# Fitting a nanobody to an acidic patch on an S4 domain protein

How does a binder grip a surface made largely of loops and crowded with negative charge? The site on this target, an RNA-binding S4 domain-containing protein from Kineococcus, mixes glutamates and an aspartate with glycines and small nonpolar residues. Carboxylates are well hydrated, so a binder that covers them must make up for the water it displaces.

Target sequence: MEPEVEPEVVEVTGVVRLGQFLKLAGAVETGGQAREALLAGDVTVNEEVEERRGRQLSDGDLVELGGGAWTVHVMG

Starting nanobody: QVQLVESGGGLVQPGGRLRLSCAASGFTFRLYNMQWYRQSPGTERELVAAINLSGKRTDYGDSVKGRFTISRDNAKTTVYLEMNSLKPEDTATYYCSALKRRLQYWGRGTQVTVSS

Backbone model:
């Protein structure tokens, strides 16, 4: 039994915040959906619940929501 | 080894109450959405209640809304189902389930019978 599938790598440039990242990654369609998911405690960053949509993400961060998982790759 | 062990089922009169517990082990409980399902003979398994990681979001099946309450205690790795105003139609085997992305685990179920 395989407990997990590998996260999708999402490439970003510069500073990206969690709310923007969720839209960029396709985890949600709108900023409102991102806000609702975060406030409900449905999102984790590095396996800790994160409720702030303004959380700045670093290279290598693991973001999870629902059935999806994404790794942040910050490009030069 | 993953385990989900339901308890608290039994025989109760209509209008009564029961509290189901589901003790979890073998996985990181705080990272899983938790659910209760039920199934009676001749029917498909149906969602009764669900609760997200933090406990802030809950959802209920239409037939139990207002009568049942799901909750979780991450420190005790346990999910609960408080069942009030029980009806004969609530008679079923109740199953605990844990869901994270593509992974879903199931308990073996506990019987709830509502009868005079």
């Amino acid at each position: 039994m395989e407990p997990e599938v590998e996260p999708e790598v999402v490439e970003v440039t510069g500073v990206v915040r969690l709310g923007q990242f969720l839209k960029l990654a396709g985890a949600v369609e709108t900023g409102g959906q991102a806000r609702e998911a975060l406030l409900a405690g449905d999102v984790t960053v590095n396996e800790e619940v994160e409720e702030r949509r303004g959380r700045q993400l670093s290279d290598g961060d693991l973001v999870e929501l629902g059935g999806g998982a994404w790794t942040v790759h910050v490009m030069g | 080894q993953v385990q989900l062990v339901e308890s608290g089922g039994g025989l109760v009169q209509p209008g009564g109450r029961l509290r189901l517990s589901c003790a979890a082990s073998g996985f990181t409980f705080r990272l899983y959405n938790m659910q209760w399902y039920r199934q009676s003979p001749g029917t498909e398994r149906e969602l009764v209640a669900a609760i997200n990681l933090s406990g802030k979001r809950t959802d209920y099946g239409d037939s139990v809304k207002g009568r049942f309450t799901i909750s979780r205690d991450n420190a005790k790795t346990t999910v609960y189902l408080e069942m009030n105003s029980l009806k004969p139609e609530d008679t079923a085997t109740y199953y605990c389930s844990a869901l994270k992305r593509r992974l879903q685990y199931w308990g073996r179920g506990t019987q709830v019978t509502v009868s005079s």

Every structure here is predicted, and every binding outcome is computed from those structures rather than measured. Residues are numbered sequentially along each chain, without an antibody numbering scheme. All substitutions lie in the nanobody's binding loops, CDR1 to CDR3, and each variant is built on the best design so far.

## R101V

Q: In CDR3, R101 forms salt bridges with target E4 and E64 and rests against E4, G67, G68 and A69. Should I worry that R101V might wreck binding?

A: Yes, binding is predicted to worsen, and R101 stays. The variant has no reliable modelled pose. Valine cannot form salt bridges, which this design may need here.

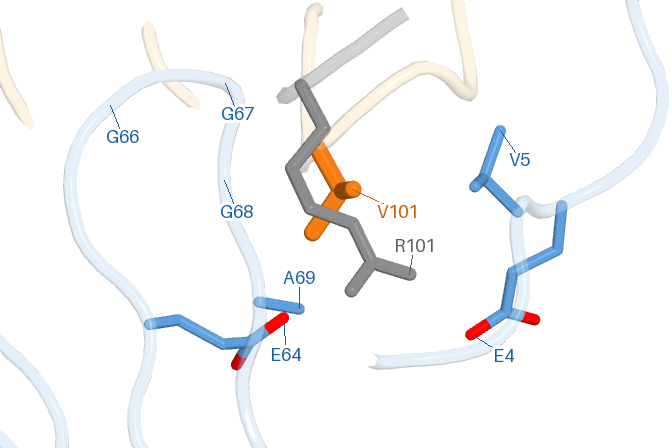
R101V near target E4, E64 and G67 to A69, with the old side chain in gray, the new one in orange and target residues in blue. In every panel, a dashed line is a polar contact in that particular model; only those that persist from model to model count as bonds in the text.

## R30S and Y105E

Q: R30 in CDR1 pairs with target E48 and hydrogen-bonds to the backbone of E47, while Y105 in CDR3 has no consistent target contact. Would the R30S and Y105E variant bind better or worse than the best design so far?

A: Worse, by prediction, so neither is kept. No dependable pose emerges. Losing the salt bridge could hurt, as could adding negative charge against an acidic target, but the effects cannot be separated.

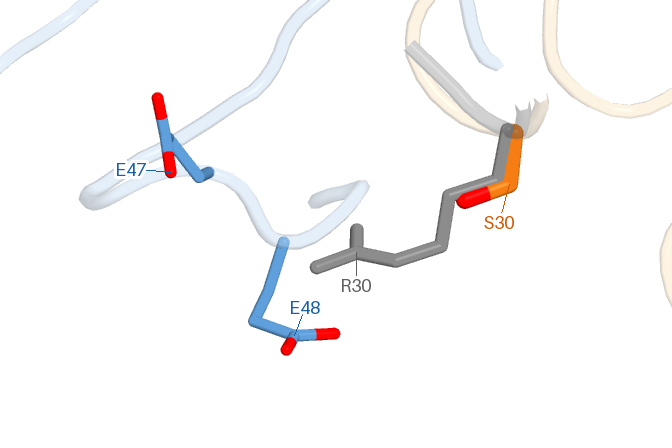
R30S beside target E47 and E48, with the variant laid onto the earlier design's pose.

## K56H

Q: K56 in CDR2 lies against target A40 and forms a salt bridge with E51. True or false: with K56H, the nanobody no longer binds as well as the best design so far.

A: True, it is predicted to bind less well, and K56 remains. The variant's placement is uncertain. Histidine is shorter and mostly uncharged at neutral pH, so it is probably a poorer partner for target E51.

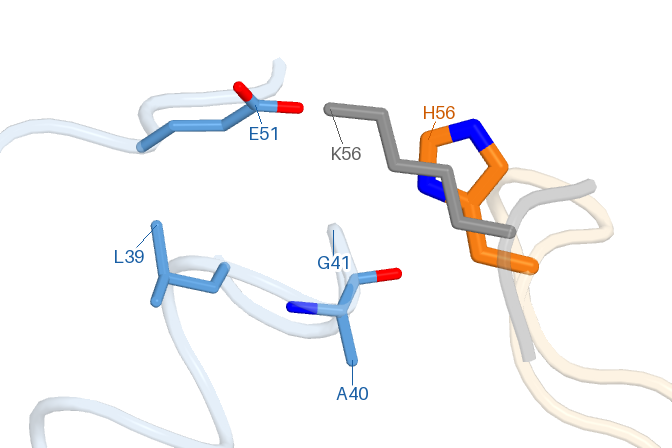
K56H with target L39, A40, G41 and E51.

## S54A and L103V

Q: S54 in CDR2 hydrogen-bonds to the backbone of target A40, and L103 in CDR3 only grazes target E2 and P3. Is there reason to fear making S54A and L103V together?

A: No, they are predicted to enhance binding, and both are carried forward. A54 gives up the hydrogen bond and sits against target G41, while V103 meets target E4. Elsewhere, binder L53 gains contact with target D42, and binder R101 loses its salt bridge to target E4. Closer packing may outweigh the lost polar contacts, though neither substitution can be credited alone.

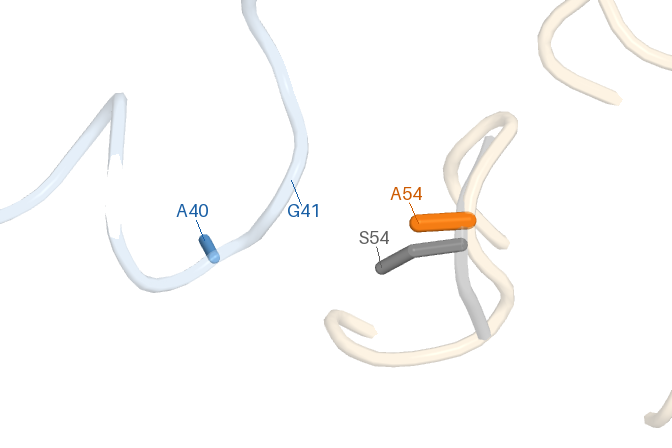
S54A next to target A40 and G41.

## L53V

Q: L53 in CDR2 leans on target D42 and V49. Would the L53V variant bind the target better or worse than the best design so far?

A: Far worse in the prediction, so L53 stays. The model settles on no convincing complex. Valine is shorter and branches nearer the backbone, so it may fail to reach the surface that leucine covers.

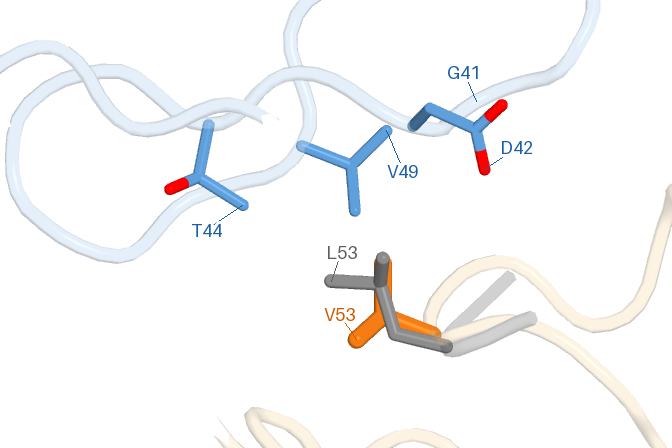
L53V facing target G41, D42, T44 and V49.

## R57N

Q: R57 in CDR2 makes a salt bridge with target D42. True or false: R57N weakens binding.

A: True, predicted binding is far weaker, and R57 is retained. No trustworthy pose is found. Asparagine lacks both the charge and the reach of arginine, so the likely cost is the pairing with target D42.

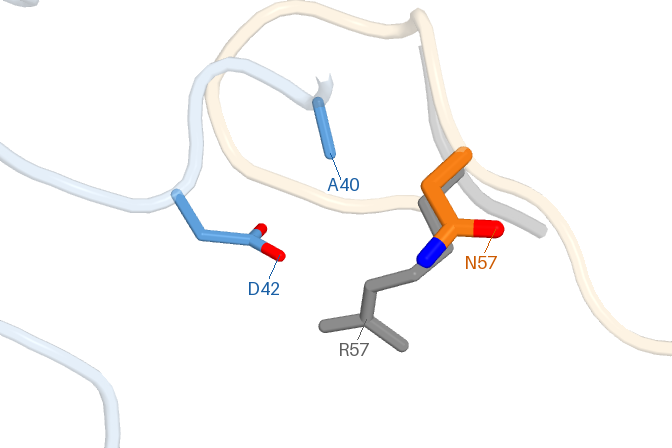
R57N near target A40 and D42.

## K56R and V103T

Q: Binder K56 touches target A40 and pairs with E51, while binder V103 rests on target E4. I'm worried that K56R with V103T might spoil binding. Should I be?

A: No, predicted binding is about the same, and the best design so far is unchanged. R56 keeps the lysine's contacts and adds a hydrogen bond to the backbone of target L39, while T103 just brushes target E4. Binder R101 regains its salt bridge to target E4, but binder L53 loses target V49. These gains and losses may cancel.

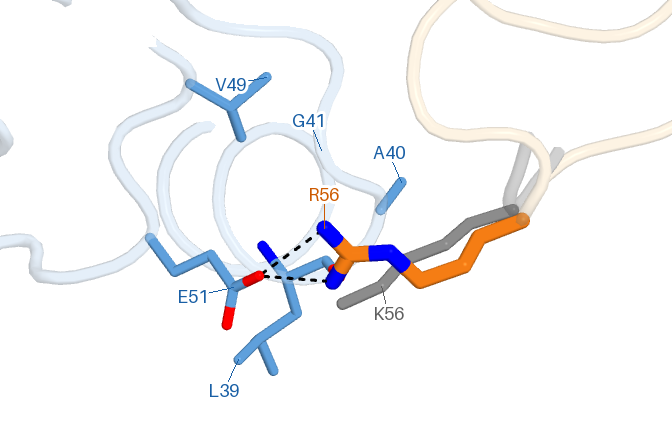
K56R among target L39, A40, V49 and E51.

## N52D

Q: N52 in CDR2 lies against target D42 and hydrogen-bonds to both that residue and the backbone of A40. Would the N52D variant bind better or worse?

A: It is predicted to bind far worse and is dropped. Its binding mode is unresolved. Aspartate has nearly the same shape but replaces a hydrogen-bond donor with a negative charge, which probably repels target D42.

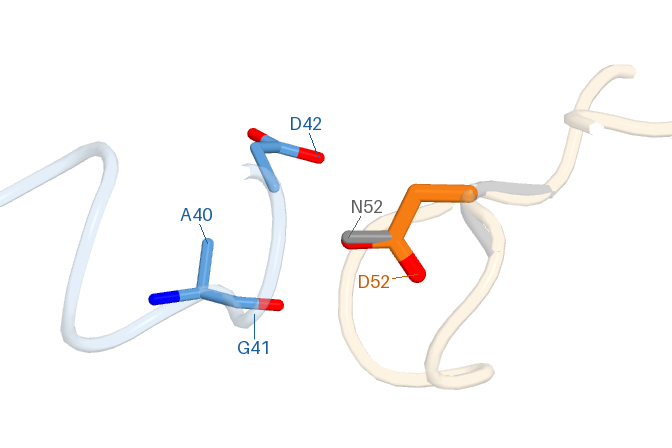
N52D by target A40, G41 and D42, with the variant superimposed on the earlier design's pose.

## L31Y

Q: L31 in CDR1 sits against target E47. True or false: the L31Y variant falls short of the best design so far.

A: True, by a wide predicted margin, so L31 stays. The nanobody cannot be placed with confidence. Tyrosine's larger, rigid ring may not fit where leucine does.

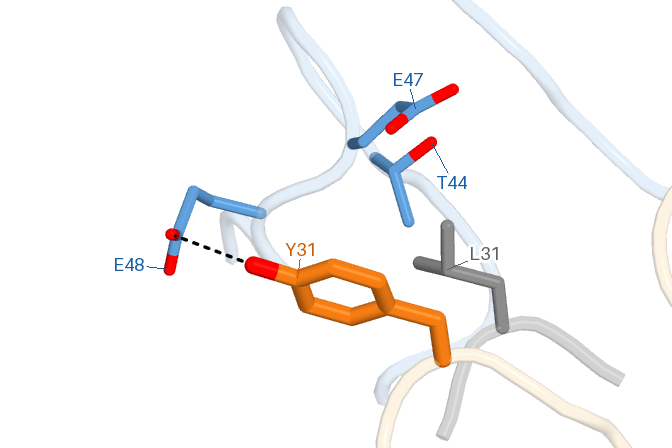
L31Y near target T44, E47 and E48.

## A54D

Q: A54 in CDR2 is in contact with target G41. Should I be concerned about A54D?

A: Yes, binding is predicted to worsen sharply, and A54 is kept. There is no reliable complex to inspect. Serine and alanine are both small and neutral, whereas aspartate would probably press a charge against the target's backbone in an already acidic region.

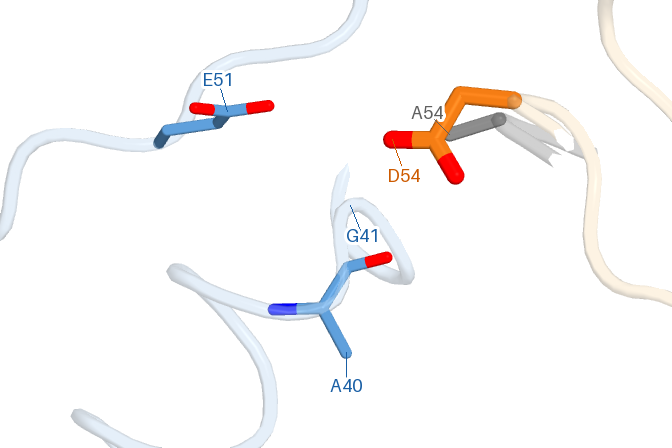
A54D with target A40, G41 and E51, the variant overlaid on the earlier design's pose.

## R101Y

Q: Binder R101 now pairs with target E64, hydrogen-bonds to the backbone of V5 and lies along G67, G68 and A69. Would the R101Y variant bind better or worse?

A: Neither; the prediction is about the same, and R101 stays. Y101 loses the polar contacts but covers target V5, G67, G68 and A69. This suggests that packing can stand in for charge at this position.

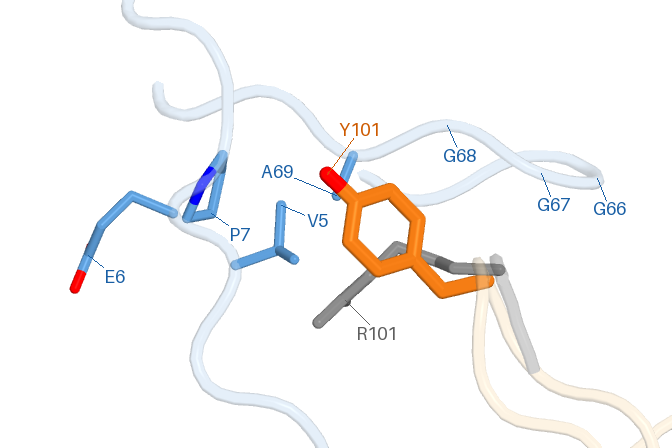
R101Y beside target V5 and G66 to A69.

## K100R

Q: K100 in CDR3 forms a salt bridge with target E64. True or false: with K100R, the nanobody no longer binds as well.

A: False; it is predicted to bind far better and becomes the best design so far. R100 forms salt bridges with target E2, E47 and E64, although binder R101 loses contact with target G67 and binder V103 with target E4. Arginine's broad guanidinium group probably gathers neighboring carboxylates more effectively than lysine's compact amine.

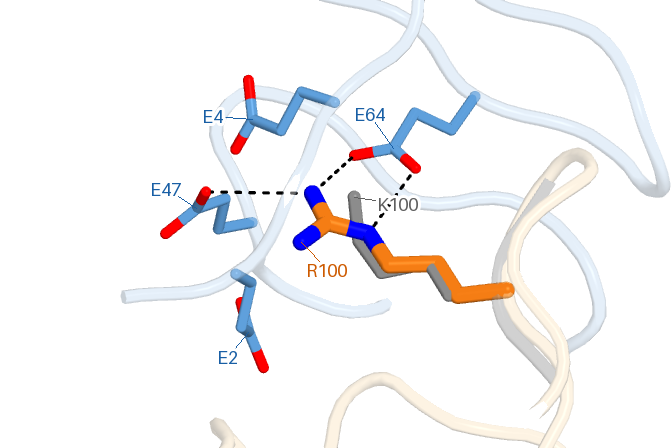
K100R among target E2, E4, E47 and E64.

## L53Y

Q: Binder L53 still rests on target D42 and V49. Should I worry that L53Y might damage binding?

A: Yes, the predicted loss is large, so L53 remains. No clear pose results. Tyrosine may be too bulky, and since valine also fares badly, the position seems to need leucine's particular size and shape.

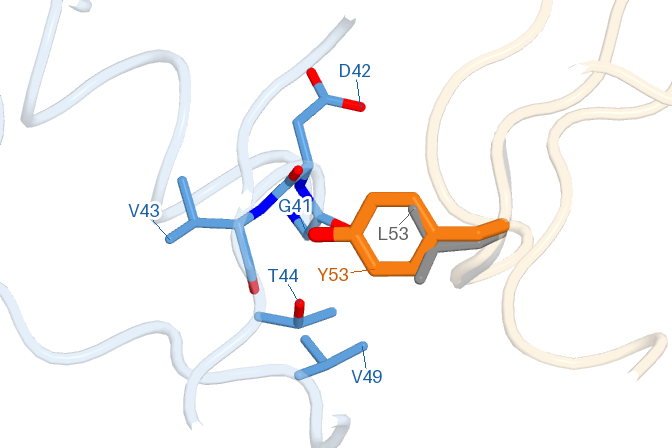
L53Y near target D42, T44 and V49, with the variant placed on the earlier design's pose.

## R101V alongside R100

Q: Binder R101 pairs with target E64, hydrogen-bonds to the backbone of V5 and touches A69. In this setting, would the R101V variant bind better or worse?

A: Better, by prediction, and it is carried forward. V101 nestles against target V5, E64, G67, G68 and A69. Binder R100 gains contact with target V5, and binder R102 adds a hydrogen bond to the backbone of target G67.

The same substitution is unfavorable in the starting design. Plausibly R100 now satisfies the nearby acids and frees position 101 for packing, although the two backgrounds also differ at positions 54 and 103.

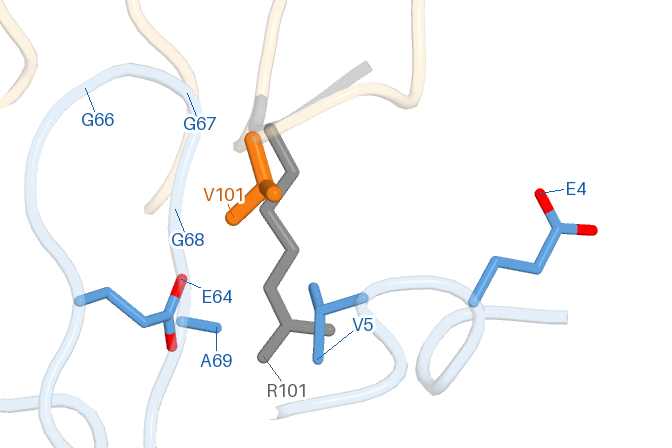
R101V with target V5, E64 and G67 to A69.

## R57I and V101R

Q: Binder R57 touches target A40 and pairs with D42, while binder V101 contacts target V5, E64 and G67 to A69. True or false: R57I with V101R reduces binding.

A: True, predicted binding falls steeply, and neither is kept. I57 still touches target A40 but has no salt bridge. R101 pairs with target E4 and E64 and lies against E64 and A69. Binder L53 loses target D42 and V49, and binder R100 loses target V5. V101R undoes the previous gain, and the R57N result suggests that removing the charge at position 57 adds to the damage.

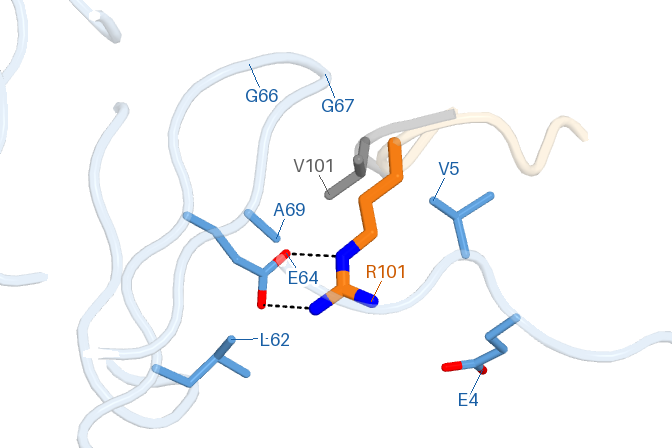
V101R near target E4, V5, E64 and A69.

## L31N

Q: L31 in CDR1 lies against target E47. Is L31N a cause for worry?

A: Yes, binding is predicted to be far worse, and L31 stays. N31 still touches target E47, but binder L53, R57 and V101 lose their packing against target D42, A40 and E64, respectively. The local contact does not explain the drop, though the distant losses suggest that the nanobody sits differently.

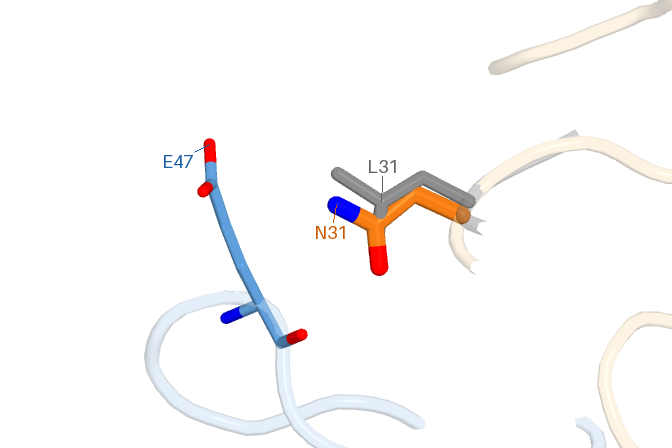
L31N next to target E47.

## What this target wants from a binder

The best design overall carries S54A, K100R, R101V and L103V. It has a confidently modelled interface and is predicted to bind far better than the starting nanobody.

Final sequence: QVQLVESGGGLVQPGGRLRLSCAASGFTFRLYNMQWYRQSPGTERELVAAINLAGKRTDYGDSVKGRFTISRDNAKTTVYLEMNSLKPEDTATYYCSALRVRVQYWGRGTQVTVSS

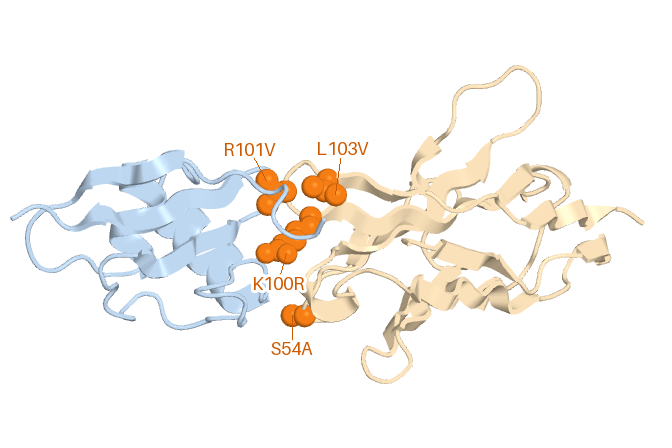
The whole final complex, with the target in pale blue, the binder in pale orange and the side chains that differ from the start as orange spheres.

The predictions favor long, positive side chains placed at the target's acids. Binder R100 engages target E2, E47 and E64, and binder R57 pairs with target D42. Lysine or arginine at binder position 56 reaches target E51. Binder R30 pairs with target E48, though its contribution is not isolated.

Between these charges, the predictions favor a close fit: leucine at binder positions 31 and 53, a small neutral residue at 54, and asparagine at 52 to donate hydrogen bonds. With R100 present, valine suits position 101 better than arginine, lying against target V5 and G67 to A69.

The predictions argue against acidic residues at binder positions 52 and 54, against removing the positive charge at 56 or 57, and against exchanging either leucine for the shorter, polar or aromatic side chains tried. They also show that preferences depend on context, so a substitution rejected in one design can deserve another try once its neighbors change.